Our target is a STAS/SEC14 domain-containing protein from Undibacterium: MKTVKNSTVQHAQGAFKQHGRVDMALRGKTISVQACGPFNLELMNALVALEGEFLSSHVGQGPFTEIVEFSGSVLASPEVMVGHAELLKMLKGAGLAHKATAYVIPAHLEGLAFMRPVAIKNYSALDWPFAIFDNLDEANLWIRDFA

We start from this antibody Fv, with VH and VL each numbered sequentially: VH: QVQLQESGPGLVKPSETLSLTCTVSGGSISSRRYWWGWIRQPPGKGLEWIGSINFNGNTDYNPSLKSRVTISVDTSKNQFSLKMNSMTAADTAVYYCARVGGYVAEDGIAKIYLDLDYWGQGTLVTVSS VL: QSALTQPPSVSGAPGQRVAISCTGSSAKLGKSNKAHWYQQLPRTAPKLLIYGSDKRPSGVPDRFSGSQSGTSASLVITGLQPEDEADYFCQSYVSSLYLQVFGTGTKVTVL

Predicted complex (target, then binder):
């Protein structure tokens, strides 16, 4: 099956960019996201642009489910997590929230202790179905219940 | 407490279709947390999973049986059902329905076990002329 | 399809320890594929005894314990009692194939 790929690398701007990378692809009814940390504010700005491009490319094809696979690090500044919460609010308000989002975070990744409670709070505040797994197979099983 | 009860005929003629229903009480089949399964056990033999279904009607089937098995769900009656075509003497077995476990959160991380935590009492289905 | 492998029978005297093995390929047992165990008393439905390789549901005596290392799982019964005479089955889920797999079953005899 062919996938459609988009990347924050295509939206990178500014003088100094030691930031992670987020790639998105549509795989059937599920958005497959690869998120390589650490995550900084420049990456957050690129993610907003990527999301806009994704929405334009897939008008009327939603709603989707989403799986986000993390690698490298899940360290993110508090400012980045606030920005992500604002992006979620914008998507929800526009009727573009996903049916469910699963994070896959390997147990050894640095930043998990901070990312876990903050992510859970941000999604639950919007009644956006959300869970964190340490492996992709279980995330896929969980996501199937929202398809 | 969740209870499951199988119902249907105990005798099926060769080549005919088996139809069984599992009624769930003390809990809701509409829960996203669980799947609902059918398992059989020929007399004196081991357990064989037939298939499972969730409240939305998504199904998984044992590949060796898939061509002749249909599982369905009726959430308004809190029931799920099994149909198995082209029955033969080899299909004589006790048929069980069961609840398939879902996810639990452990320290904020979800885990999925898919254990079978509640079973019906079973119903013997004999395939004979 | 293919079953998890268990010994056909084990036996012990009252008070003794017995162990039941459950083995399979890495697709069937591994870090993502935890073993679950069921006790089936004569002429009854199976009952969940252990899930997630080592977890006991409420109401299961602590003389039943489970463990898993790699592609091998084990159920241990200590302080064997006459009422433990039953068939025991392991089970796992093969997530890549969406397949529930049972073990071949082990008859425990109390001497």
């Amino acid at each position: 099956m062919k996938t459609v790929k988009n990347s924050t690398v295509q939206h990178a701007q500014g003088a100094f960019k030691q930031h992670g990378r987020v790639d998105m692809a549509l795989r059937g009814k599920t958005i497959s996201v690869q998120a390589c940390g650490p995550f900084n504010l420049e990456l957050m700005n690129a993610l907003v642009a990527l999301e806009g491009e994704f929405l334009s490319s897939h008008v009327g094809q939603g709603p989707f489910t989403e799986i986000v696979e993390f690698s490298g690090s899940v360290l993110a500044s508090p400012e980045v997590m606030v920005g992500h919460a604002e992006l979620l609010k914008m998507l929800k308000g526009a009727g573009l929230a996903h049916k469910a989002t699963a994070y896959v975070i390997p147990a050894h990744l640095e930043g998990l202790a901070f990312m876990r409670p903050v992510a859970i709070k941000n999604y639950s505040a919007l009644d956006w179905p959300f869970a964190i797994f340490d492996n992709l197979d279980e995330a896929n099983l969980w996501i199937r219940d929202f398809a | 407490q969740v209870q499951l009860q199988e119902s249907g005929p105990g005798l099926v003629k060769p080549s005919e279709t088996l139809s069984l229903t599992c009624t769930v009480s003390g809990g809701s089949i509409s829960s996203r947390r669980y799947w609902w399964g059918w398992i059989r056990q020929p007399p004196g033999k081991g357990l064989e999973w037939i298939g499972s279904i969730n409240f939305n009607g998504n199904t998984d089937y044992n590949p060796s049986l898939k061509s002749r098995v249909t599982i369905s769900v009726d959430t308004s009656k809190n029931q799920f059902s099994l149909k198995m075509n082209s029955m033969t003497a080899a299909d004589t077995a006790v048929y069980y329905c069961a609840r398939v476990g879902g996810y639990v959160a452990e320290d904020g991380i979800a885990k999925i076990y898919l254990d079978l935590d509640y079973w019906g009492q079973g119903t013997l289905v004999t395939v004979s002329s | 399809q293919s079953a998890l492998t268990q010994p056909p029978s084990v036996s012990g005297a009252p008070g003794q320890r017995v162990a039941i093995s459950c083995t399979g390929s890495s697709a069937k047992l591994g870090k993502s594929n935890k073993a679950h165990w069921y006790q089936q008393l004569p002429r009854t439905a199976p009952k969940l005894l252990i899930y997630g390789s080592d977890k006991r549901p409420s109401g299961v005596p602590d003389r039943f314990s489970g463990s898993q290392s790699g592609t091998s799982a084990s159920l241990v019964i200590t302080g064997l009692q006459p009422e433990d005479e039953a068939d025991y089955f392991c089970q796992s889920y093969v997530s890549s194939l969406y397949l529930q797999v049972f073990g071949t079953g082990t008859k425990v005899t109390v001497l």

The site is a patch of target helix and strand. VH CDR-H3 lies across R116, I132, F133, E138, L141 and W142, while CDR-H1 and CDR-H2 meet R144, D145 and F146. VL CDR-L3 reaches D137, L141 and R144. Binder residues carry a VH or VL label here, and unlabelled residues belong to the target.

Every structure and binding outcome here comes from computation, with no experiment behind it. We compare each design with the baseline, meaning the best so far.

We begin with VH N58R/A110P, in CDR-H2 and CDR-H3, which produces much looser predicted binding. VH N58 only grazes R144, but VH A110 rests against F133 and forms a backbone hydrogen bond with I132. Proline has no amide hydrogen to donate, so it may disrupt that pairing. The new complex cannot be placed reliably, though, and either change could be responsible.

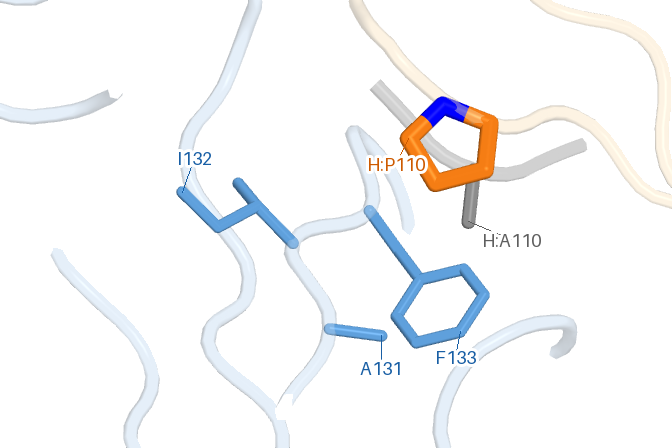
VH A110P beside target A131, I132 and F133, with the old side chain gray, the new one orange and target residues blue. In every panel, a dashed line is a polar contact in that particular model; the description keeps to bonds found in a majority of the models.

The VH N56Y/D107G form, again in CDR-H2 and CDR-H3, is predicted to perform far worse than the baseline. VH N56 sits at the fringe of D145, and the backbone of VH D107 hydrogen-bonds to R116. Tyrosine might crowd the edge, or glycine might loosen the loop. Again we have no trustworthy model of the complex to consult.

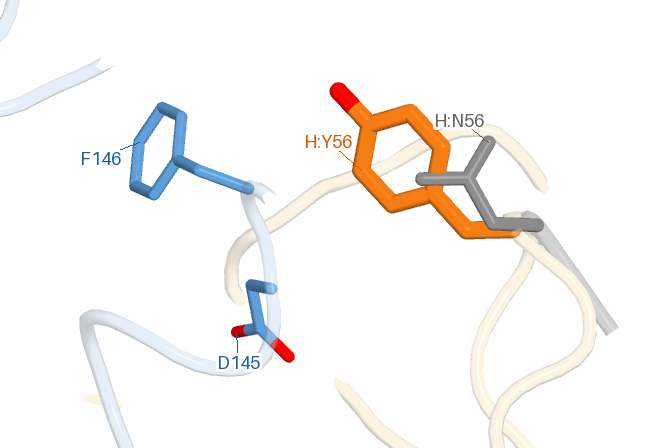
VH N56Y near target D145 and F146.

Predicted affinity for VH I109V, in CDR-H3, stays about the same. Isoleucine lies against R116, I132 and F133. The shorter valine loses I132 but keeps the other two, while VH R32 slips off D145. A slightly smaller hydrophobic side chain apparently suffices here. We keep the starting baseline.

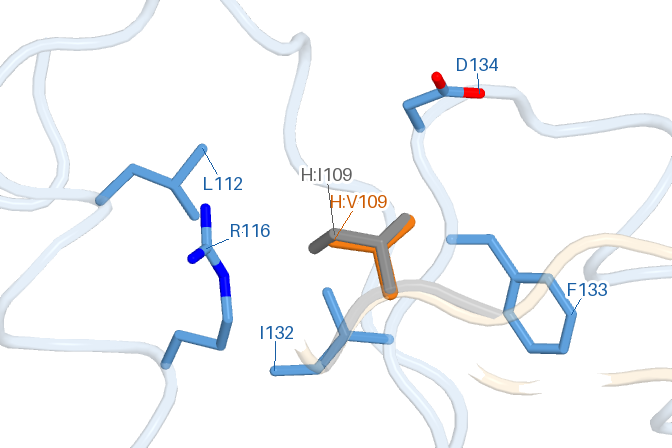
VH I109V among target L112, R116, I132, F133 and D134.

The predicted outcome of VH N58I is no real change in binding. Where asparagine only brushes R144, isoleucine settles against it. Arginine does offer a hydrocarbon stem to lean on, but the added contact seems to be worth little, and the change is not kept.

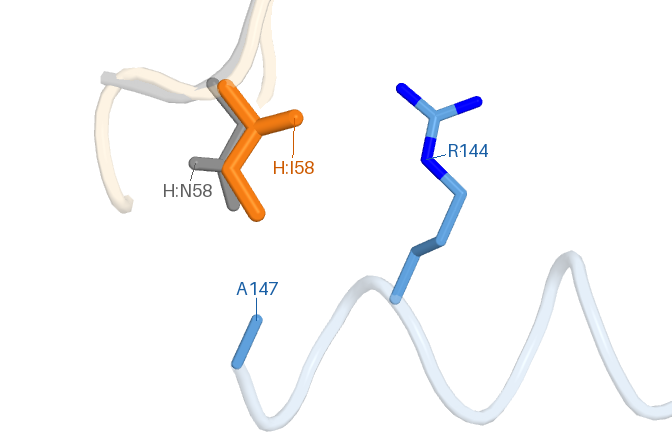
VH N58I beside target R144 and A147.

Now take VH W35R, in CDR-H1, which produces tighter predicted binding. Tryptophan lies against R144 and hydrogen-bonds to D145. Arginine instead forms a salt bridge with D145, a plausible source of the gain.

The neighbours adjust too. VH N54 closes in on D145, the VL S96 backbone bonds to R144, and VL Y98 bonds to the L141 backbone. Meanwhile, packing is lost between VH R32 and D145, VL S95 and D137, and VL Y98 and R144. This is our new baseline.

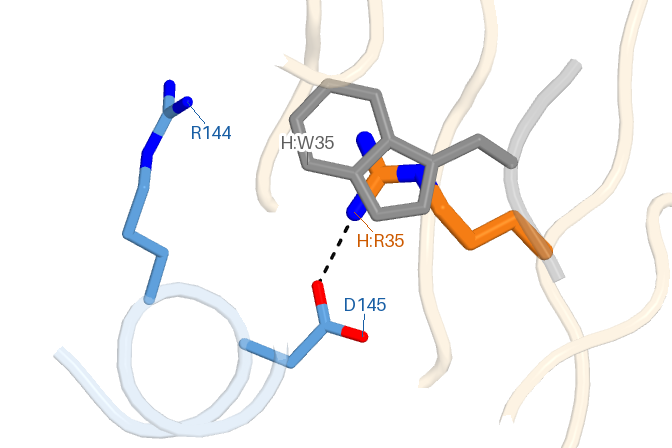
VH W35R beside target R144 and D145.

The VH N58I/D107N form is predicted to perform better than that baseline. VH I58 turns a glancing approach into packing against D145 and A147. VH N107 keeps the backbone hydrogen bond to R116, but gives up the salt bridge that aspartate makes in the baseline. VL Y98 shifts from D145 back to R144, and VL S96 loses its bond.

Remember that VH N58I alone was neutral, although on a different background, so we cannot divide the credit. We carry both changes forward.

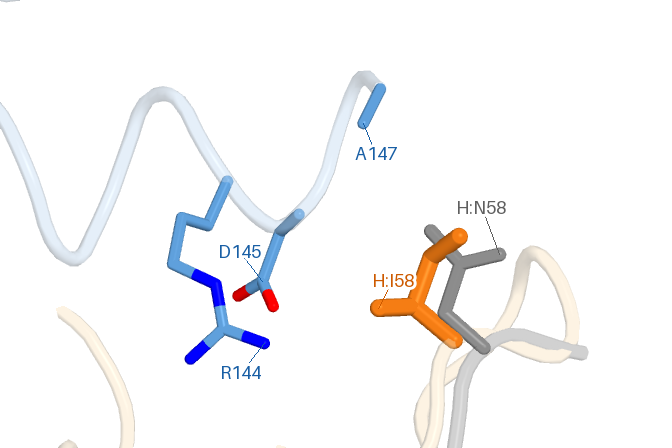
VH N58I beside target R144, D145 and A147.

For VH R32E/K111E with VL Y98T, spanning CDR-H1, CDR-H3 and CDR-L3, predicted affinity goes down sharply. VH E32 finds F146, where arginine only skimmed P129. But VH E111 forfeits lysine's salt bridge with D134 and sits near the acidic E138. VL T98 loses tyrosine's hold on L141 and R144, and VH I109 comes away from F133 and D134. Reversing a charge beside acidic residues is a likely cost, though it is not tested alone.

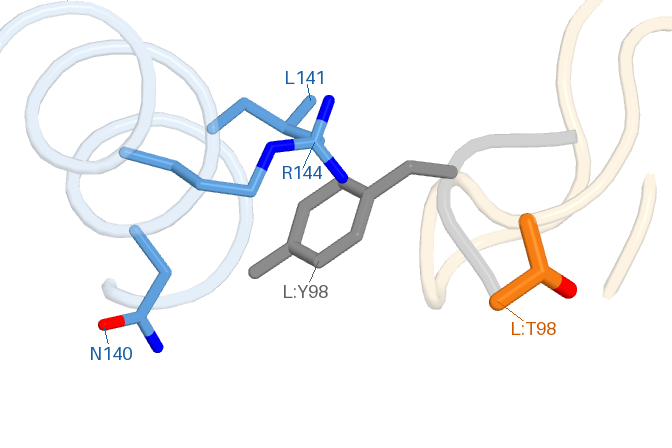
VL Y98T near target N140, L141 and R144.

The outcome of VH G101S with VL Y98K is a large predicted loss of binding. VH position 101, in CDR-H3, makes no lasting target contact as either residue. VL K98 gives up tyrosine's contact with L141 and lies against R144, putting two positive charges together. That repulsion may hurt, or serine may disturb the loop's shape.

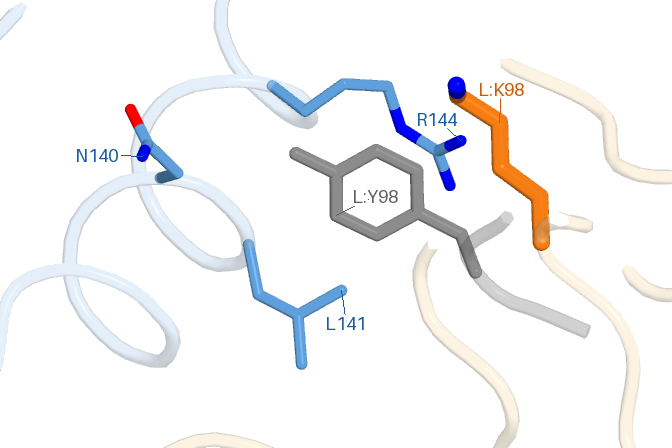
VL Y98K near target N140, L141 and R144.

Next comes VH Y103I/L114N, both in CDR-H3, with VL Y98K, and this produces tighter predicted binding. VH Y103 contacts W142, whereas isoleucine reaches both W142 and F133, a sensible fit for a hydrophobic side chain. VH position 114 stays at the margin of L141. VL K98 now only grazes R144, so lysine is evidently tolerable in this setting.

VL S95 regains its hydrogen bond and packing with D137. On the other side of the ledger, VH R35 loses its salt bridge, VH N54 its bond to the D145 backbone, and VH I109 its contact with D134. All three changes enter the baseline, with the credit shared.

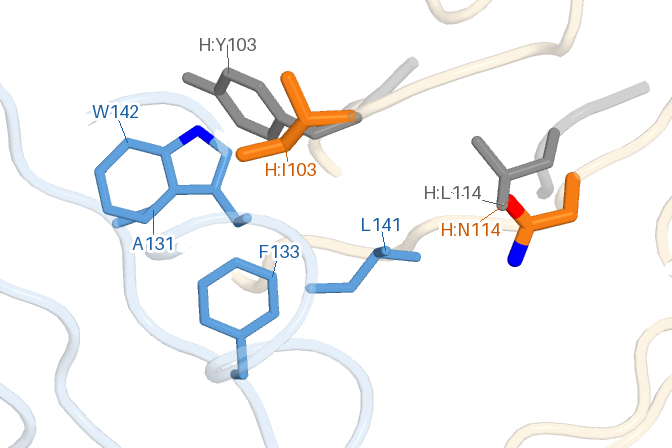
VH Y103I/L114N with target A131, F133, L141 and W142.

The VH N54L/G108Y form is predicted to perform far worse. In CDR-H2, leucine still touches D145 but cannot make asparagine's hydrogen bond. In CDR-H3, glycine lightly approaches R116, I120 and I132, while tyrosine presses against R116, P117 and I120. VH N107 loses its backbone bond to R116, and VL Y93 leaves L141. The new bulk may displace the binder, with the missing bond to D145 adding to the cost.

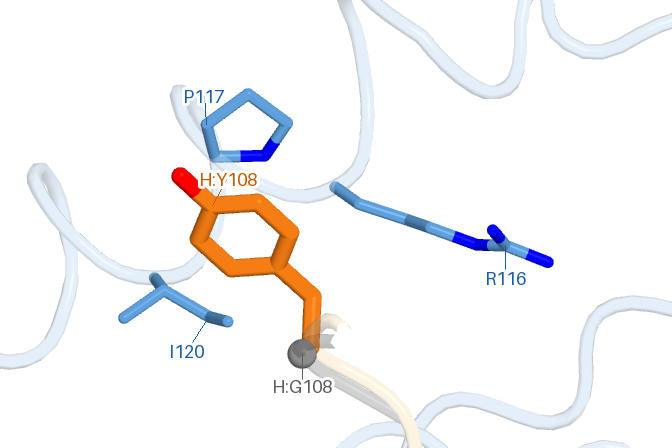
VH G108Y beside target R116, P117 and I120.

Predicted affinity for VH N107V with VL S95P falls steeply. VH V107 loses the backbone hydrogen bond and hardly reaches R116. In CDR-L3, proline stays against D137 but lacks serine's hydroxyl, and that hydrogen bond goes too. Both residues restrict backbone shape, and either lost bond could matter.

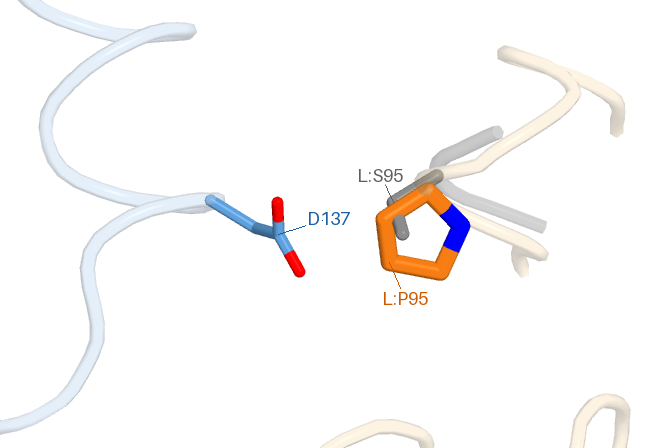
VL S95P beside target D137.

The outcome of VL K98R is no real change in predicted binding. Lysine skims R144, and arginine brings its positive charge close to it. Neither offers a complementary partner, which may be why the swap matters little. Lysine stays.

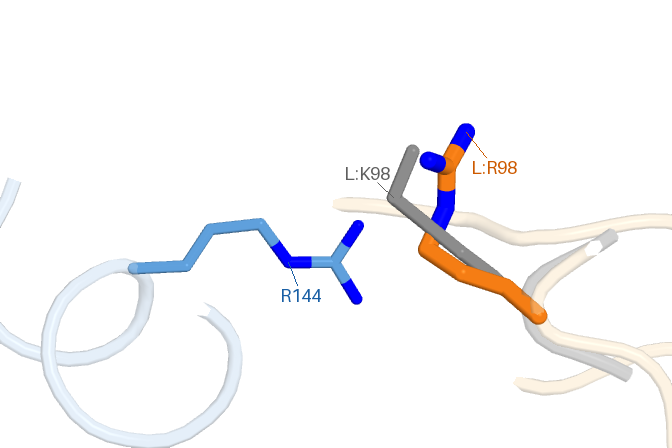
VL K98R near target R144.

VH I109R produces much looser predicted binding. Isoleucine's packing against R116, I132 and F133 disappears. Arginine instead hydrogen-bonds to the backbones of I105 and F133 and lies against D134, while VH K111 gains a salt bridge with E138. Since valine was tolerated earlier, we can infer that this position wants compact hydrophobic packing, which the new polar contacts do not replace.

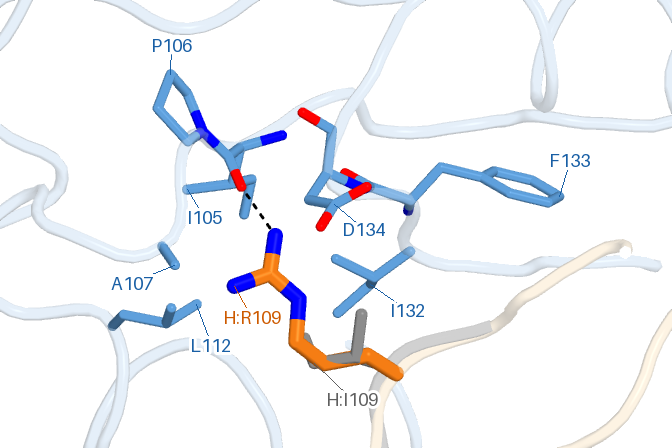
VH I109R among target I105, L112, I132, F133 and D134.

The VH N107Q/G108Q/A110R form, altered entirely in CDR-H3, is predicted to perform worse. VH Q107 loses the bond to R116 and has no stable contact, while VH Q108 fills in against R116, P117 and I120. VH R110 preserves alanine's backbone pairing with I132 and contact with F133, and adds A131. VH K111 gains a salt bridge with E138, but VH I103 leaves F133. The disturbance around R116 is a reasonable suspect.

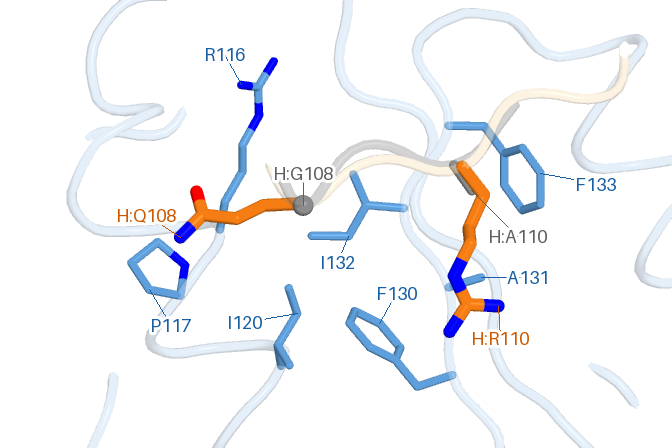
VH A110R and G108Q with target R116, P117, I120, A131, I132 and F133.

Predicted affinity for VH G108L goes down. Here we see this position changed alone. Leucine, like tyrosine, lies against R116, P117 and I120, and again the VH N107 bond to R116 and the VL Y93 contact with L141 are lost. Glycine's small size or backbone freedom probably lets the loop seat properly.

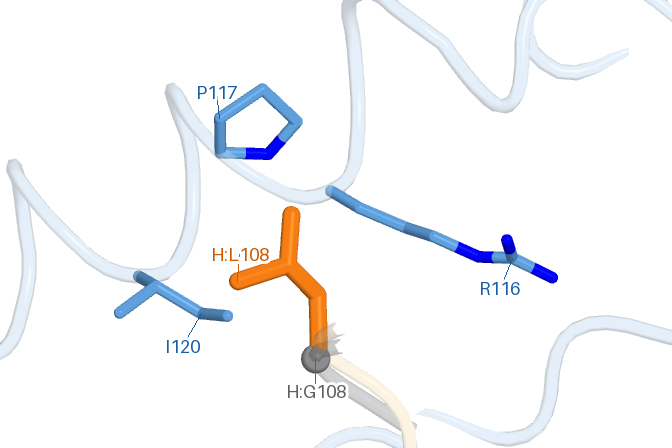
VH G108L beside target R116, P117 and I120.

The outcome of VH N56Q/G108R with VL S95R is a large predicted loss. VH Q56 reaches the A147 backbone with a hydrogen bond, where asparagine only hovered nearby. VL R95 trades serine's hydrogen bond with D137 for one with N135 and a salt bridge with E138. Those look attractive, but VH R108 takes up the same space by R116, P117 and I120, and VL Y93 again leaves L141. Replacing the glycine may well contribute, though we cannot separate the changes.

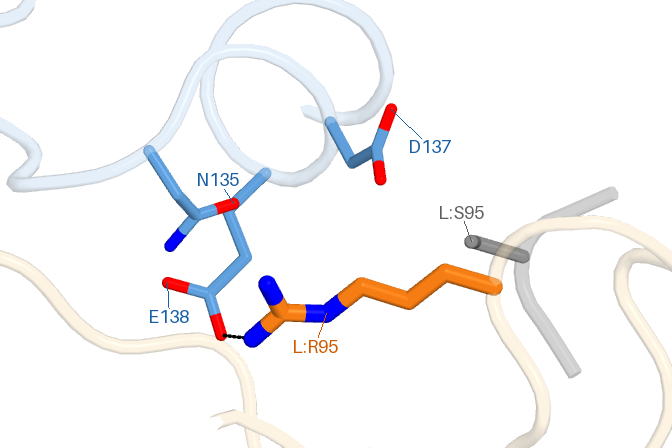
VL S95R beside target N135, D137 and E138.

VH N114V produces much looser predicted binding. Both residues make only marginal contact with L141. VH R35 recovers its salt bridge with D145, and VL S95 loses its packing against D137. These contacts do not explain so large a drop. Leucine served here in earlier baselines, so valine's branching next to the backbone might be what troubles the loop.

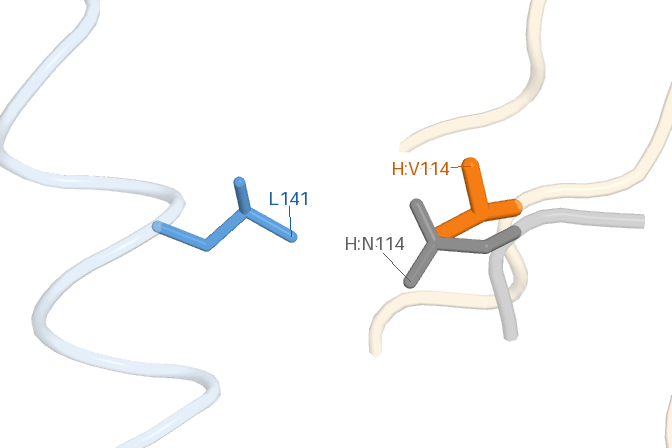
VH N114V near target L141.

Our best design, then, carries VH W35R/N58I/Y103I/D107N/L114N and VL Y98K. It is predicted to bind far better than the start, with a confidently modelled interface.

Here is its sequence: VH: QVQLQESGPGLVKPSETLSLTCTVSGGSISSRRYRWGWIRQPPGKGLEWIGSINFNGITDYNPSLKSRVTISVDTSKNQFSLKMNSMTAADTAVYYCARVGGIVAENGIAKIYNDLDYWGQGTLVTVSS VL: QSALTQPPSVSGAPGQRVAISCTGSSAKLGKSNKAHWYQQLPRTAPKLLIYGSDKRPSGVPDRFSGSQSGTSASLVITGLQPEDEADYFCQSYVSSLKLQVFGTGTKVTVL

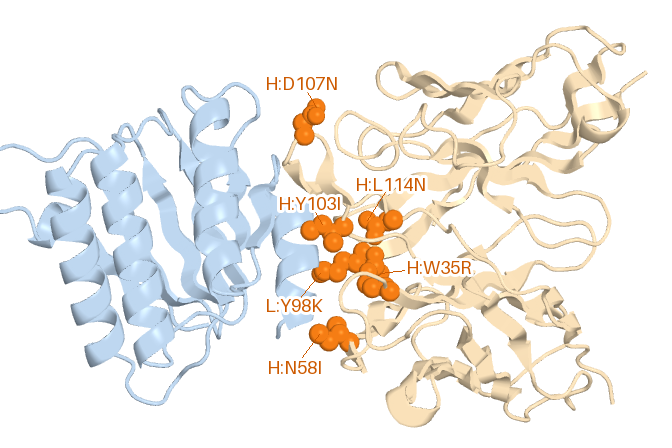
The whole final complex, with the target pale blue, the binder pale orange and side chains that differ from the start shown as orange spheres.

So what does this target want? The predictions favor a CDR-H3 that lays hydrophobic side chains over the patch around F133. VH position 109 takes isoleucine or valine, VH I103 reaches F133 and W142, and VH I112, never varied, covers F133, L141 and W142. They also favor keeping the backbone bonds from VH A110 to I132 and VH N107 to R116, with glycine at VH position 108.

Around that core, the best model has polar partners for the target's charges: VH K111 for D134, VL S95 for D137, VH N54 for D145 and VH D60 for R144. VH I58 adds packing against R144, and VL Y93 against L141. Arginine at VH position 35 is favored over tryptophan, although it ends up near the like-charged R144 without its salt bridge.

The predictions argue against bulk at VH position 108, arginine at VH 109 and valine at VH 114. Proline at VH 110 or VL 95 and glutamate at VH 111 are also suspect, though seen only alongside other changes. Above all, the models give little reward for a new contact that comes at the expense of those already seating CDR-H3.